# Variants of a nanobody against a ParB/Sulfiredoxin domain

The nanobody covers a mixed surface on a ParB/Sulfiredoxin domain-containing protein from Erysipelotrichales. One target loop presents an asparagine, a phenylalanine and a proline in succession. Around it lie the N-terminal segment, strands contributing a histidine, an aspartate and a leucine, and helices bearing aliphatic and basic side chains.

Target sequence: MKIEAAALSEIQFKECAYPKTLKDSLKRIGLNFPIHVRKLRDGYQCVDGAKRLSAIQQILKEDPAFHKFQSIRILVVETARTAPPYHLHNHH

Starting nanobody: QLQLVESGGGLVQAGGSLRLSCTASGSLRIMGWFRQGPGKEREFVAYIVISTGSTYYADSVKGRFTISRDNAKNTLYLQMNSLKSEDTAVYYCAALFIEDPDTDVWGKGTRVTVSS

Numbering is sequential along each chain and follows no antibody scheme. Nothing here is measured in the laboratory: both the structures and the effects on binding are computed. Each variant is ranked against its parent, the best design up to that point.

Variant 1. L96I changes a leucine in the binder's CDR3 that rests against target Phe33. With this change, predicted binding weakens, and the starting design remains the parent. The variant cannot be placed reliably on the target, so its contacts are unknown. Since the two side chains have the same volume, the likely problem is shape, as isoleucine branches closer to the backbone.

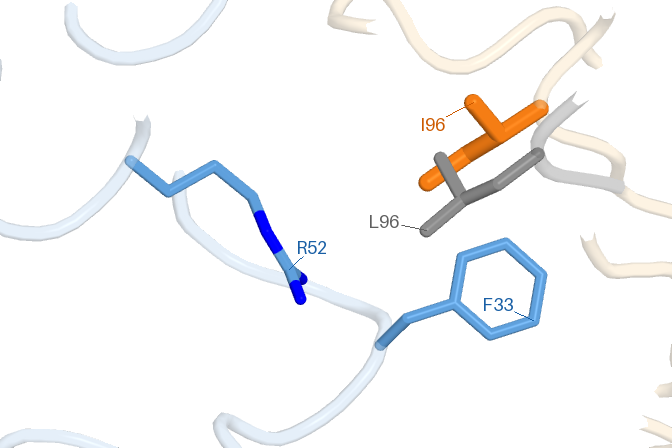
L96I beside target Phe33 and Arg52, with the old side chain in gray, the new one in orange and target residues in blue. Here and below, any dashes link polar atoms that lie close in one sampled model; the text follows the consensus of the predictions, so the two can differ.

Variant 2. I30E puts an acid in CDR1, replacing an isoleucine that also lies against target Phe33. The model suggests that this leaves affinity far higher than before, and the variant becomes the parent. Glu30 keeps the Phe33 contact, while binder Val49 gains target His36 and binder Phe34 loses Phe33. These contacts hardly explain so large a gain, especially with the new carboxylate near target Asp48, though a polar group may suit the neighborhood of His36.

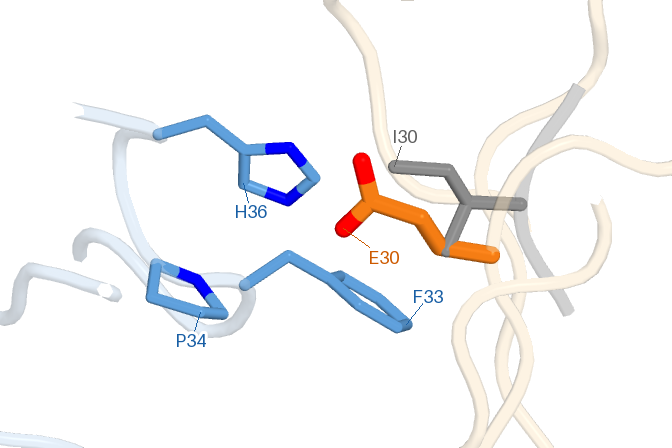
I30E with target Phe33, Pro34 and His36.

Variant 3. Y56F removes the hydroxyl from a binder tyrosine just beyond CDR2, which touches target Met1 and Leu75. Predicted binding resembles that of the parent, so the change is not kept. Phe56 retains both contacts and adds target Ile3, suggesting that the hydroxyl contributes little on this nonpolar patch.

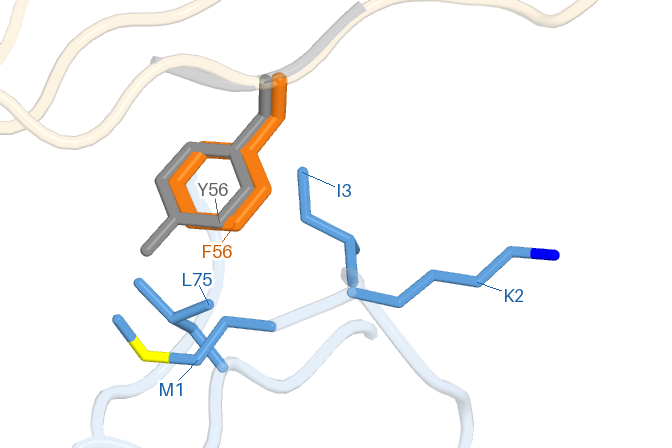
Y56F with target Met1, Lys2, Ile3 and Leu75.

Variant 4. T103Y enlarges a CDR3 threonine that only grazes target Leu22 and Ser25. The binder bearing it is expected to engage the target about as tightly as the parent does, and Thr103 stays. The tyrosine lies against target Thr21 and Leu22, hydrogen bonding to Thr21 and to the Leu22 backbone. At the rim of an interface, such bonds may do little more than replace those made with water.

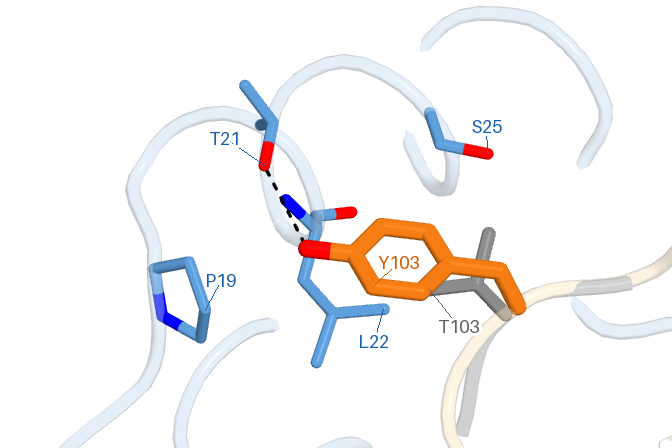
T103Y near target Pro19, Thr21, Leu22 and Ser25.

Variant 5. E30L replaces the binder glutamate that sits against target Phe33 and near Asp48. This binder is predicted to underperform the parent by a wide margin. Leu30 touches target Phe33 and His36, and binder Phe34 regains Phe33, but binder Val49 and Asp104 lose target His36 and Ile29, respectively. Both leucine and isoleucine rank far below glutamate, which suggests that the carboxylate is worth more than any repulsion from Asp48 costs.

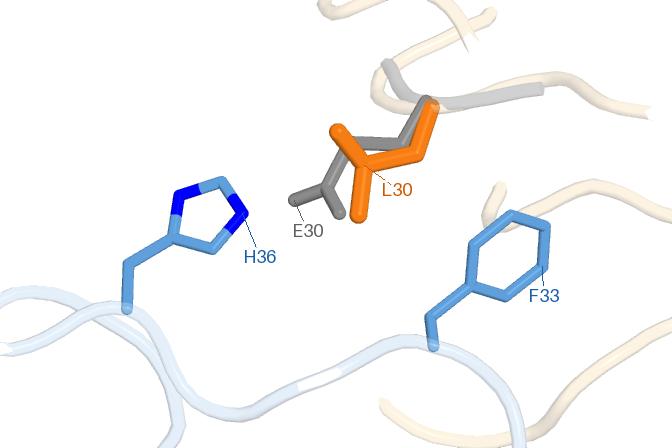
E30L with target Phe33 and His36, the parent binder superimposed on the variant's pose.

Variant 6. E30L/Y47W combines that same change beside target Phe33 with a larger ring at the binder's framework position 47. The parent's tyrosine contacts target Ile3, Phe33 and Pro34 and hydrogen bonds to His36. With the pair, computed binding weakens sharply, and neither change is kept. There is no dependable model of the complex. Losing Glu30 could be enough to account for the drop, so we learn only that tryptophan does not rescue it.

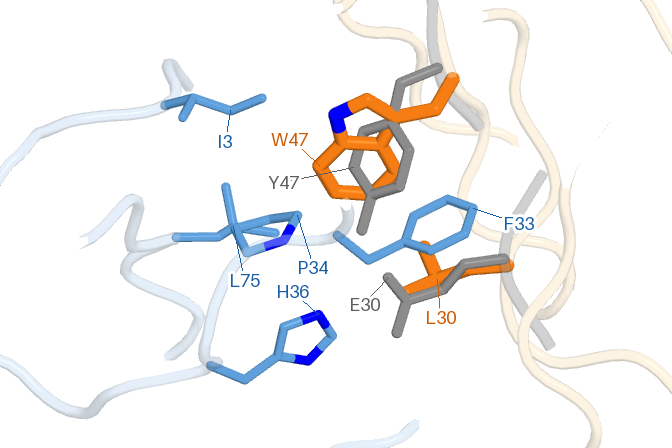
E30L/Y47W among target Ile3, Phe33, Pro34, His36 and Leu75.

Variant 7. L96V shortens the CDR3 leucine lying on target Phe33. The model puts affinity far lower than before, and Leu96 stays. Valine still reaches Phe33, as binder Phe34 now does, but binder Val49, Asp102 and Asp104 lose target His36, Leu22 and Ile29, respectively. A shorter, beta-branched side chain probably seats the ring differently, with effects that spread across the interface.

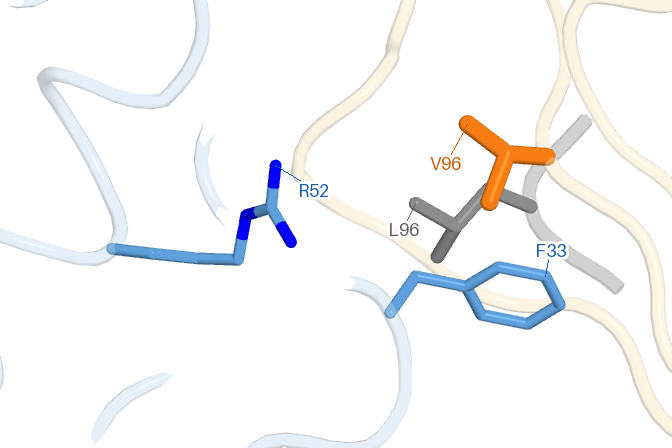
L96V beside target Phe33 and Arg52.

Variant 8. L96Y exchanges the same leucine, in contact with target Phe33, for an aromatic residue. Predicted binding trails far behind that of the parent. Tyr96 touches target Phe33 and Arg52, binder Phe34 meets Phe33, and binder Asp102 gains a salt bridge to target Lys51. However, Asp102 leaves target Leu22, and binder Asp104 loses both target Ile29 and its hydrogen bond to Asn32. With isoleucine, valine and tyrosine all ranked lower, the site seems to need leucine's particular size and shape.

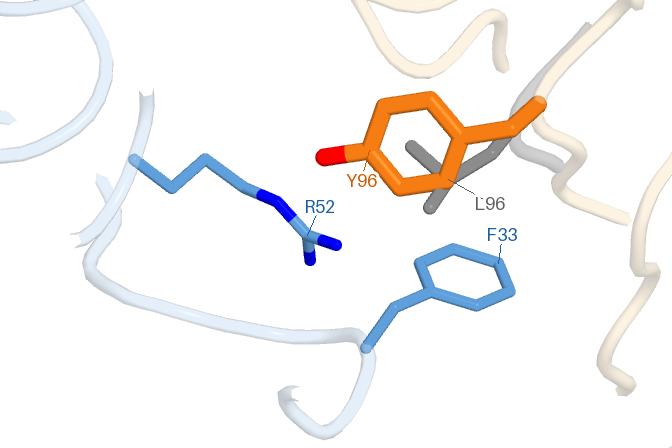
L96Y with target Phe33 and Arg52.

Variant 9. V49T swaps a methyl for a hydroxyl on a CDR2 valine that leans on target His36. This binder is modelled as engaging the target less tightly than the parent does, so valine is retained. Thr49 only brushes target His36 and Leu75. The likely cost is a small nonpolar contact, given up with no hydrogen bond to the target in return.

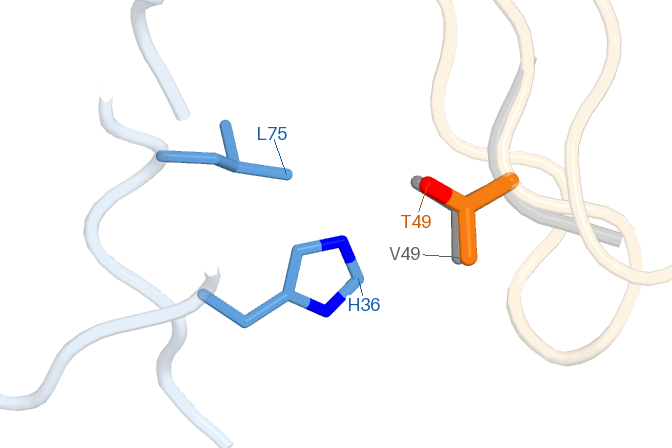
V49T near target His36 and Leu75.

Variant 10. D104E lengthens a CDR3 acid that touches target Ile29 and Phe33 and hydrogen bonds to Asn32. The variant is predicted to outbind the parent and takes its place, carrying I30E/D104E. Glu104 keeps those interactions, packs against Asn32, and adds hydrogen bonds to the backbone of Asn32 and Phe33. Binder Phe34 also returns to Phe33. The extra methylene probably brings the carboxylate within reach of the target loop's backbone amides.

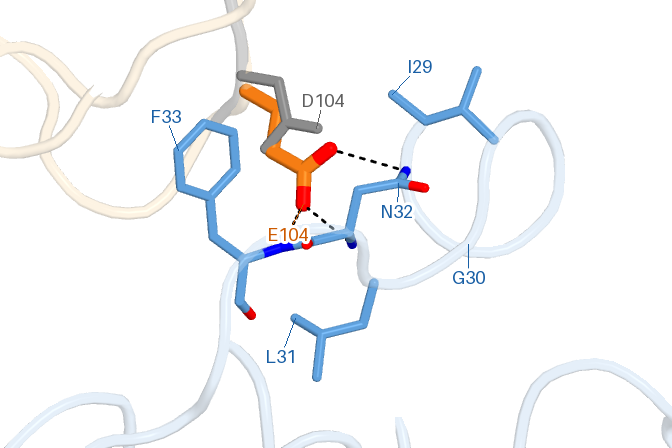
D104E with the target segment from Ile29 to Phe33.

Variant 11. A95W introduces a bulky ring at the base of CDR3, where alanine makes only glancing contact with target Phe33. With this change, predicted binding weakens greatly, and alanine stays. Tryptophan scarcely touches Phe33 either, and binder Glu104 loses target Ile29. The added bulk buys no new interface and may distort CDR3.

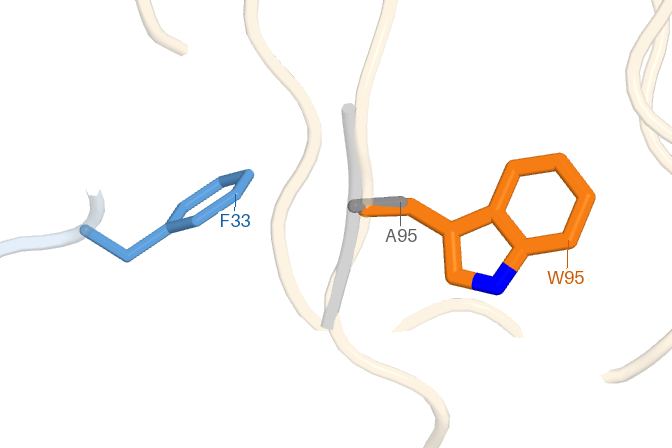
A95W and target Phe33.

Variant 12. E30Y/E104L removes two binder acids: Glu30, against target Phe33, and Glu104, which touches target Ile29 and hydrogen bonds to Asn32 and Phe33. The model suggests that affinity ends up far below the parent's, and it offers no trustworthy pose. Leucine cannot make the side-chain hydrogen bonds of Glu104, and tyrosine lacks the charge of Glu30. Either could matter, and their effects cannot be separated here.

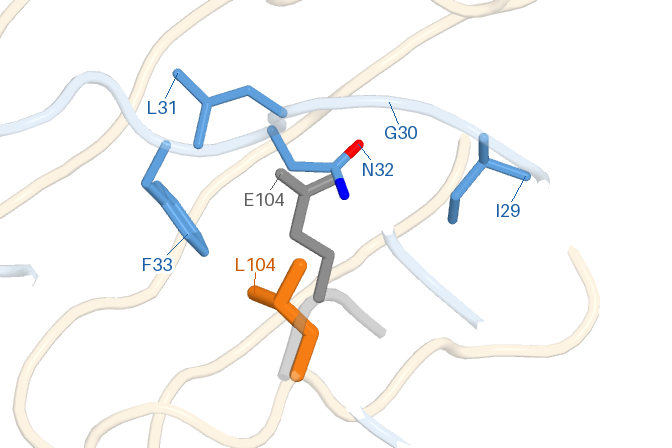
The E104L change of this pair, with target Ile29 through Phe33.

Variant 13. Y47I replaces the framework tyrosine that spans target Ile3, Phe33 and Pro34 and hydrogen bonds to His36. Computed binding is similar to that of the parent, which is retained. Ile47 touches only Phe33. Binder Glu104 loses target Ile29, and binder Glu30 is no longer close to target Asp48. Either the tyrosine's other contacts matter less than they appear to, or relief of charge repulsion offsets their loss.

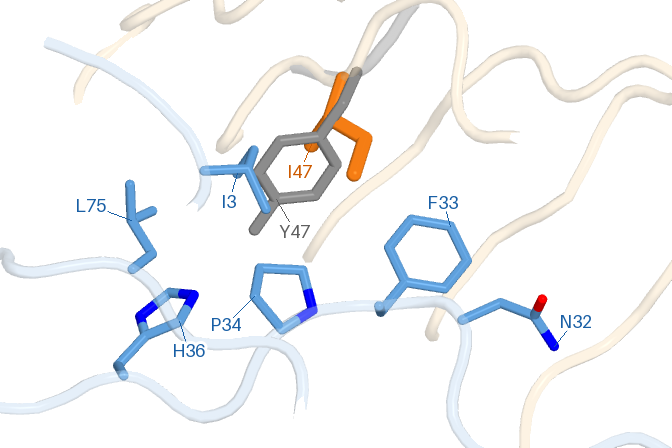
Y47I among target Ile3, Phe33, Pro34 and His36.

Variant 14. Y56M puts a flexible chain in place of the binder ring on target Met1 and Leu75. This binder is expected to hold the target about as tightly as the parent does, and is not carried forward. Met56 runs along target Met1, Lys2 and Ile3, while binder Phe44 loses Ile3. It looks like an even trade, and implies that position 56 need not be aromatic.

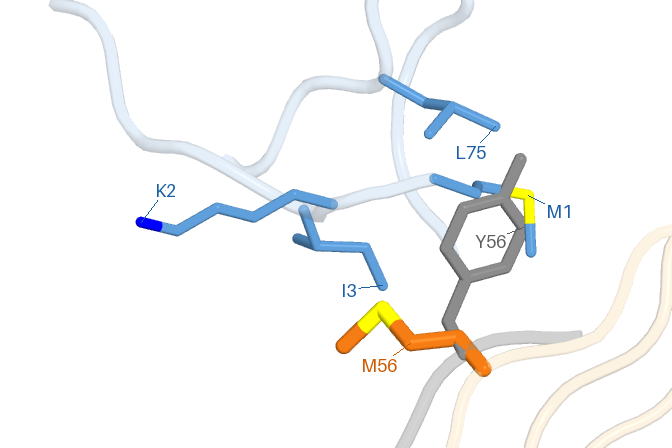
Y56M beside target Met1, Lys2, Ile3 and Leu75.

Variant 15. G32V/A94W enlarges two small binder residues: Gly32, which just grazes target Phe33, and Ala94, which packs against it. The variant is predicted to underperform the parent severely, and its position on the target is too uncertain to interpret. These small residues plausibly leave room for the Phe33 ring, which larger ones would fill, but neither change can be blamed individually.

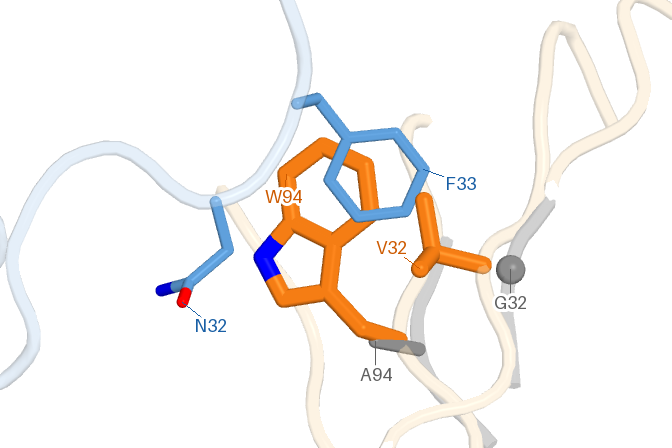
G32V/A94W with target Asn32 and Phe33, the variant superimposed on the parent's pose.

Variant 16. R29K/Y56D changes a CDR1 arginine, salt bridged to target Asp48 and close to target Arg52, together with the tyrosine on target Met1 and Leu75. With both changes, predicted binding improves, and this becomes the parent. Lys29 keeps the same charged neighbors. Asp56 contacts target Met1 and Lys2 and hydrogen bonds to the Ile3 backbone, while binder Tyr47 gains Met1 and Leu75 and binder Val49 gains Met1. A closer fit to the target's N-terminus is a plausible reason, although the credit belongs to the pair.

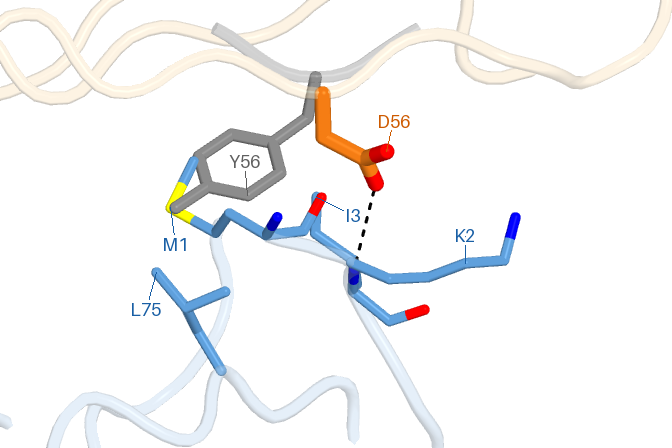
The Y56D change of this pair, with target Met1, Lys2, Ile3 and Leu75.

Variant 17. E30H replaces a binder glutamate that, in the current parent, hydrogen bonds to target His36 as well as lying against Phe33 and near Asp48. Modelled affinity is much lower than before, and Glu30 stays. His30 touches Phe33 and His36 but makes no hydrogen bond to the target. A carboxylate paired with His36 may therefore be what favors glutamate, although that bond is not seen in the earlier parents.

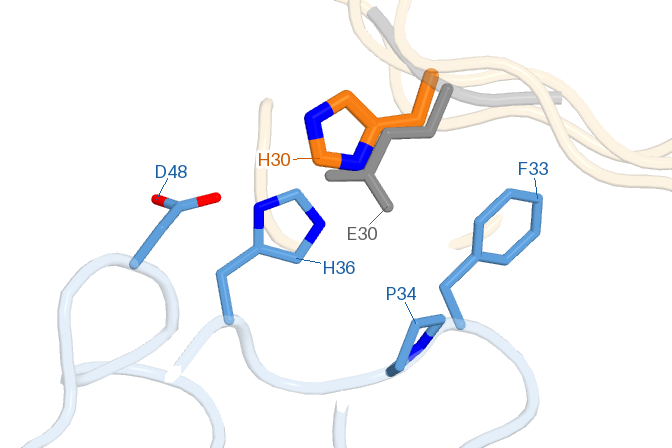
E30H with target Phe33, Pro34, His36 and Asp48.

Variant 18. D102F/E104R changes two CDR3 acids. Asp102 contacts target Leu22 and Lys51 and forms a salt bridge with Arg52, while Glu104 hydrogen bonds to the target loop at Asn32 and Phe33. Predicted binding falls far short of the parent's, and no reliable complex emerges. Phenylalanine cannot form the salt bridge, and arginine is a poor partner for backbone amides or a basic surface, so both changes may contribute.

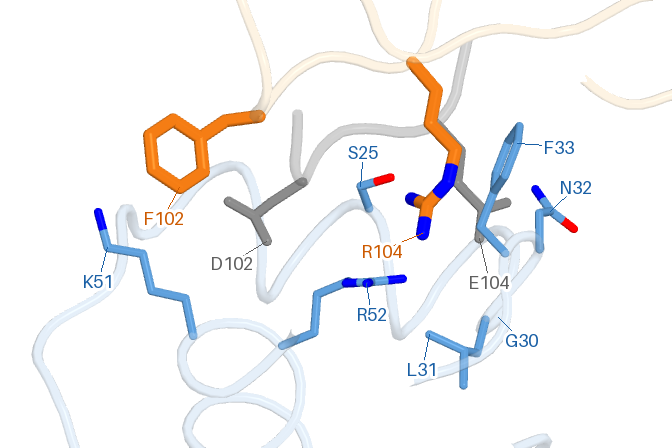
D102F/E104R near target Asn32, Phe33, Lys51 and Arg52.

Variant 19. E30F substitutes an aromatic ring for the binder glutamate that lies on target Phe33 and bonds to His36. This binder is predicted to do far worse than the parent. Phe30 contacts target Phe33, Pro34 and His36, while binder Tyr47 loses target Leu75, binder Asp56 loses target Lys2, and binder Lys29 is no longer near target Arg52. Added packing again seems unable to replace the carboxylate.

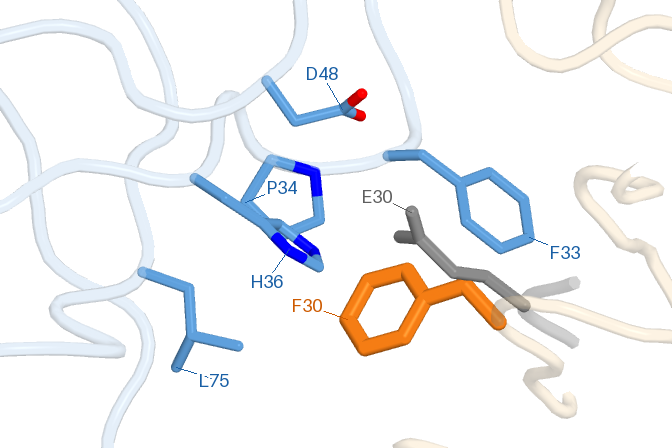
E30F among target Phe33, Pro34, His36, Asp48 and Leu75.

The highest-ranked design is variant 16, which carries R29K/I30E/Y56D/D104E. Its predicted binding is far better than that of the starting nanobody, and its interface is modelled with confidence.

Final sequence: QLQLVESGGGLVQAGGSLRLSCTASGSLKEMGWFRQGPGKEREFVAYIVISTGSTDYADSVKGRFTISRDNAKNTLYLQMNSLKSEDTAVYYCAALFIEDPDTEVWGKGTRVTVSS

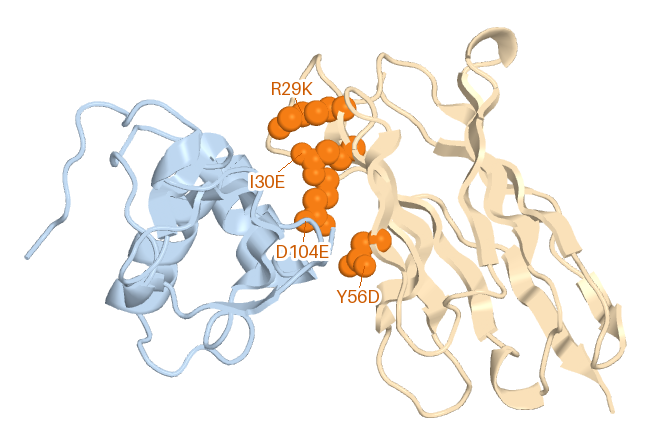
The whole final complex, with the target in pale blue, the binder in pale orange and side chains that differ from the start as orange spheres.

The predictions favor a binder that fits closely around target Phe33 and places acids at specific points nearby. Leucine is preferred at binder position 96, and the small residues at 32, 94 and 95 are best kept, though 32 and 94 are tested only together. Glutamate at 30, beside target His36, gives the largest predicted gain and ranks far above aliphatic residues, histidine and phenylalanine. Glutamate at 104 reaches loop backbone that aspartate does not.

Further out, the favored binder has valine at 49, a base at 29 facing target Asp48, and an acid at 102 facing target Lys51 and Arg52. Position 56 tolerates several side chains, with aspartate ranked best when accompanied by Lys29. Isoleucine at 47 and tyrosine at 103 make little predicted difference. The changes to avoid are those that remove the interfacial acids, reshape Leu96 or add bulk at the small positions around target Phe33, even where the new side chain appears to touch more of the target.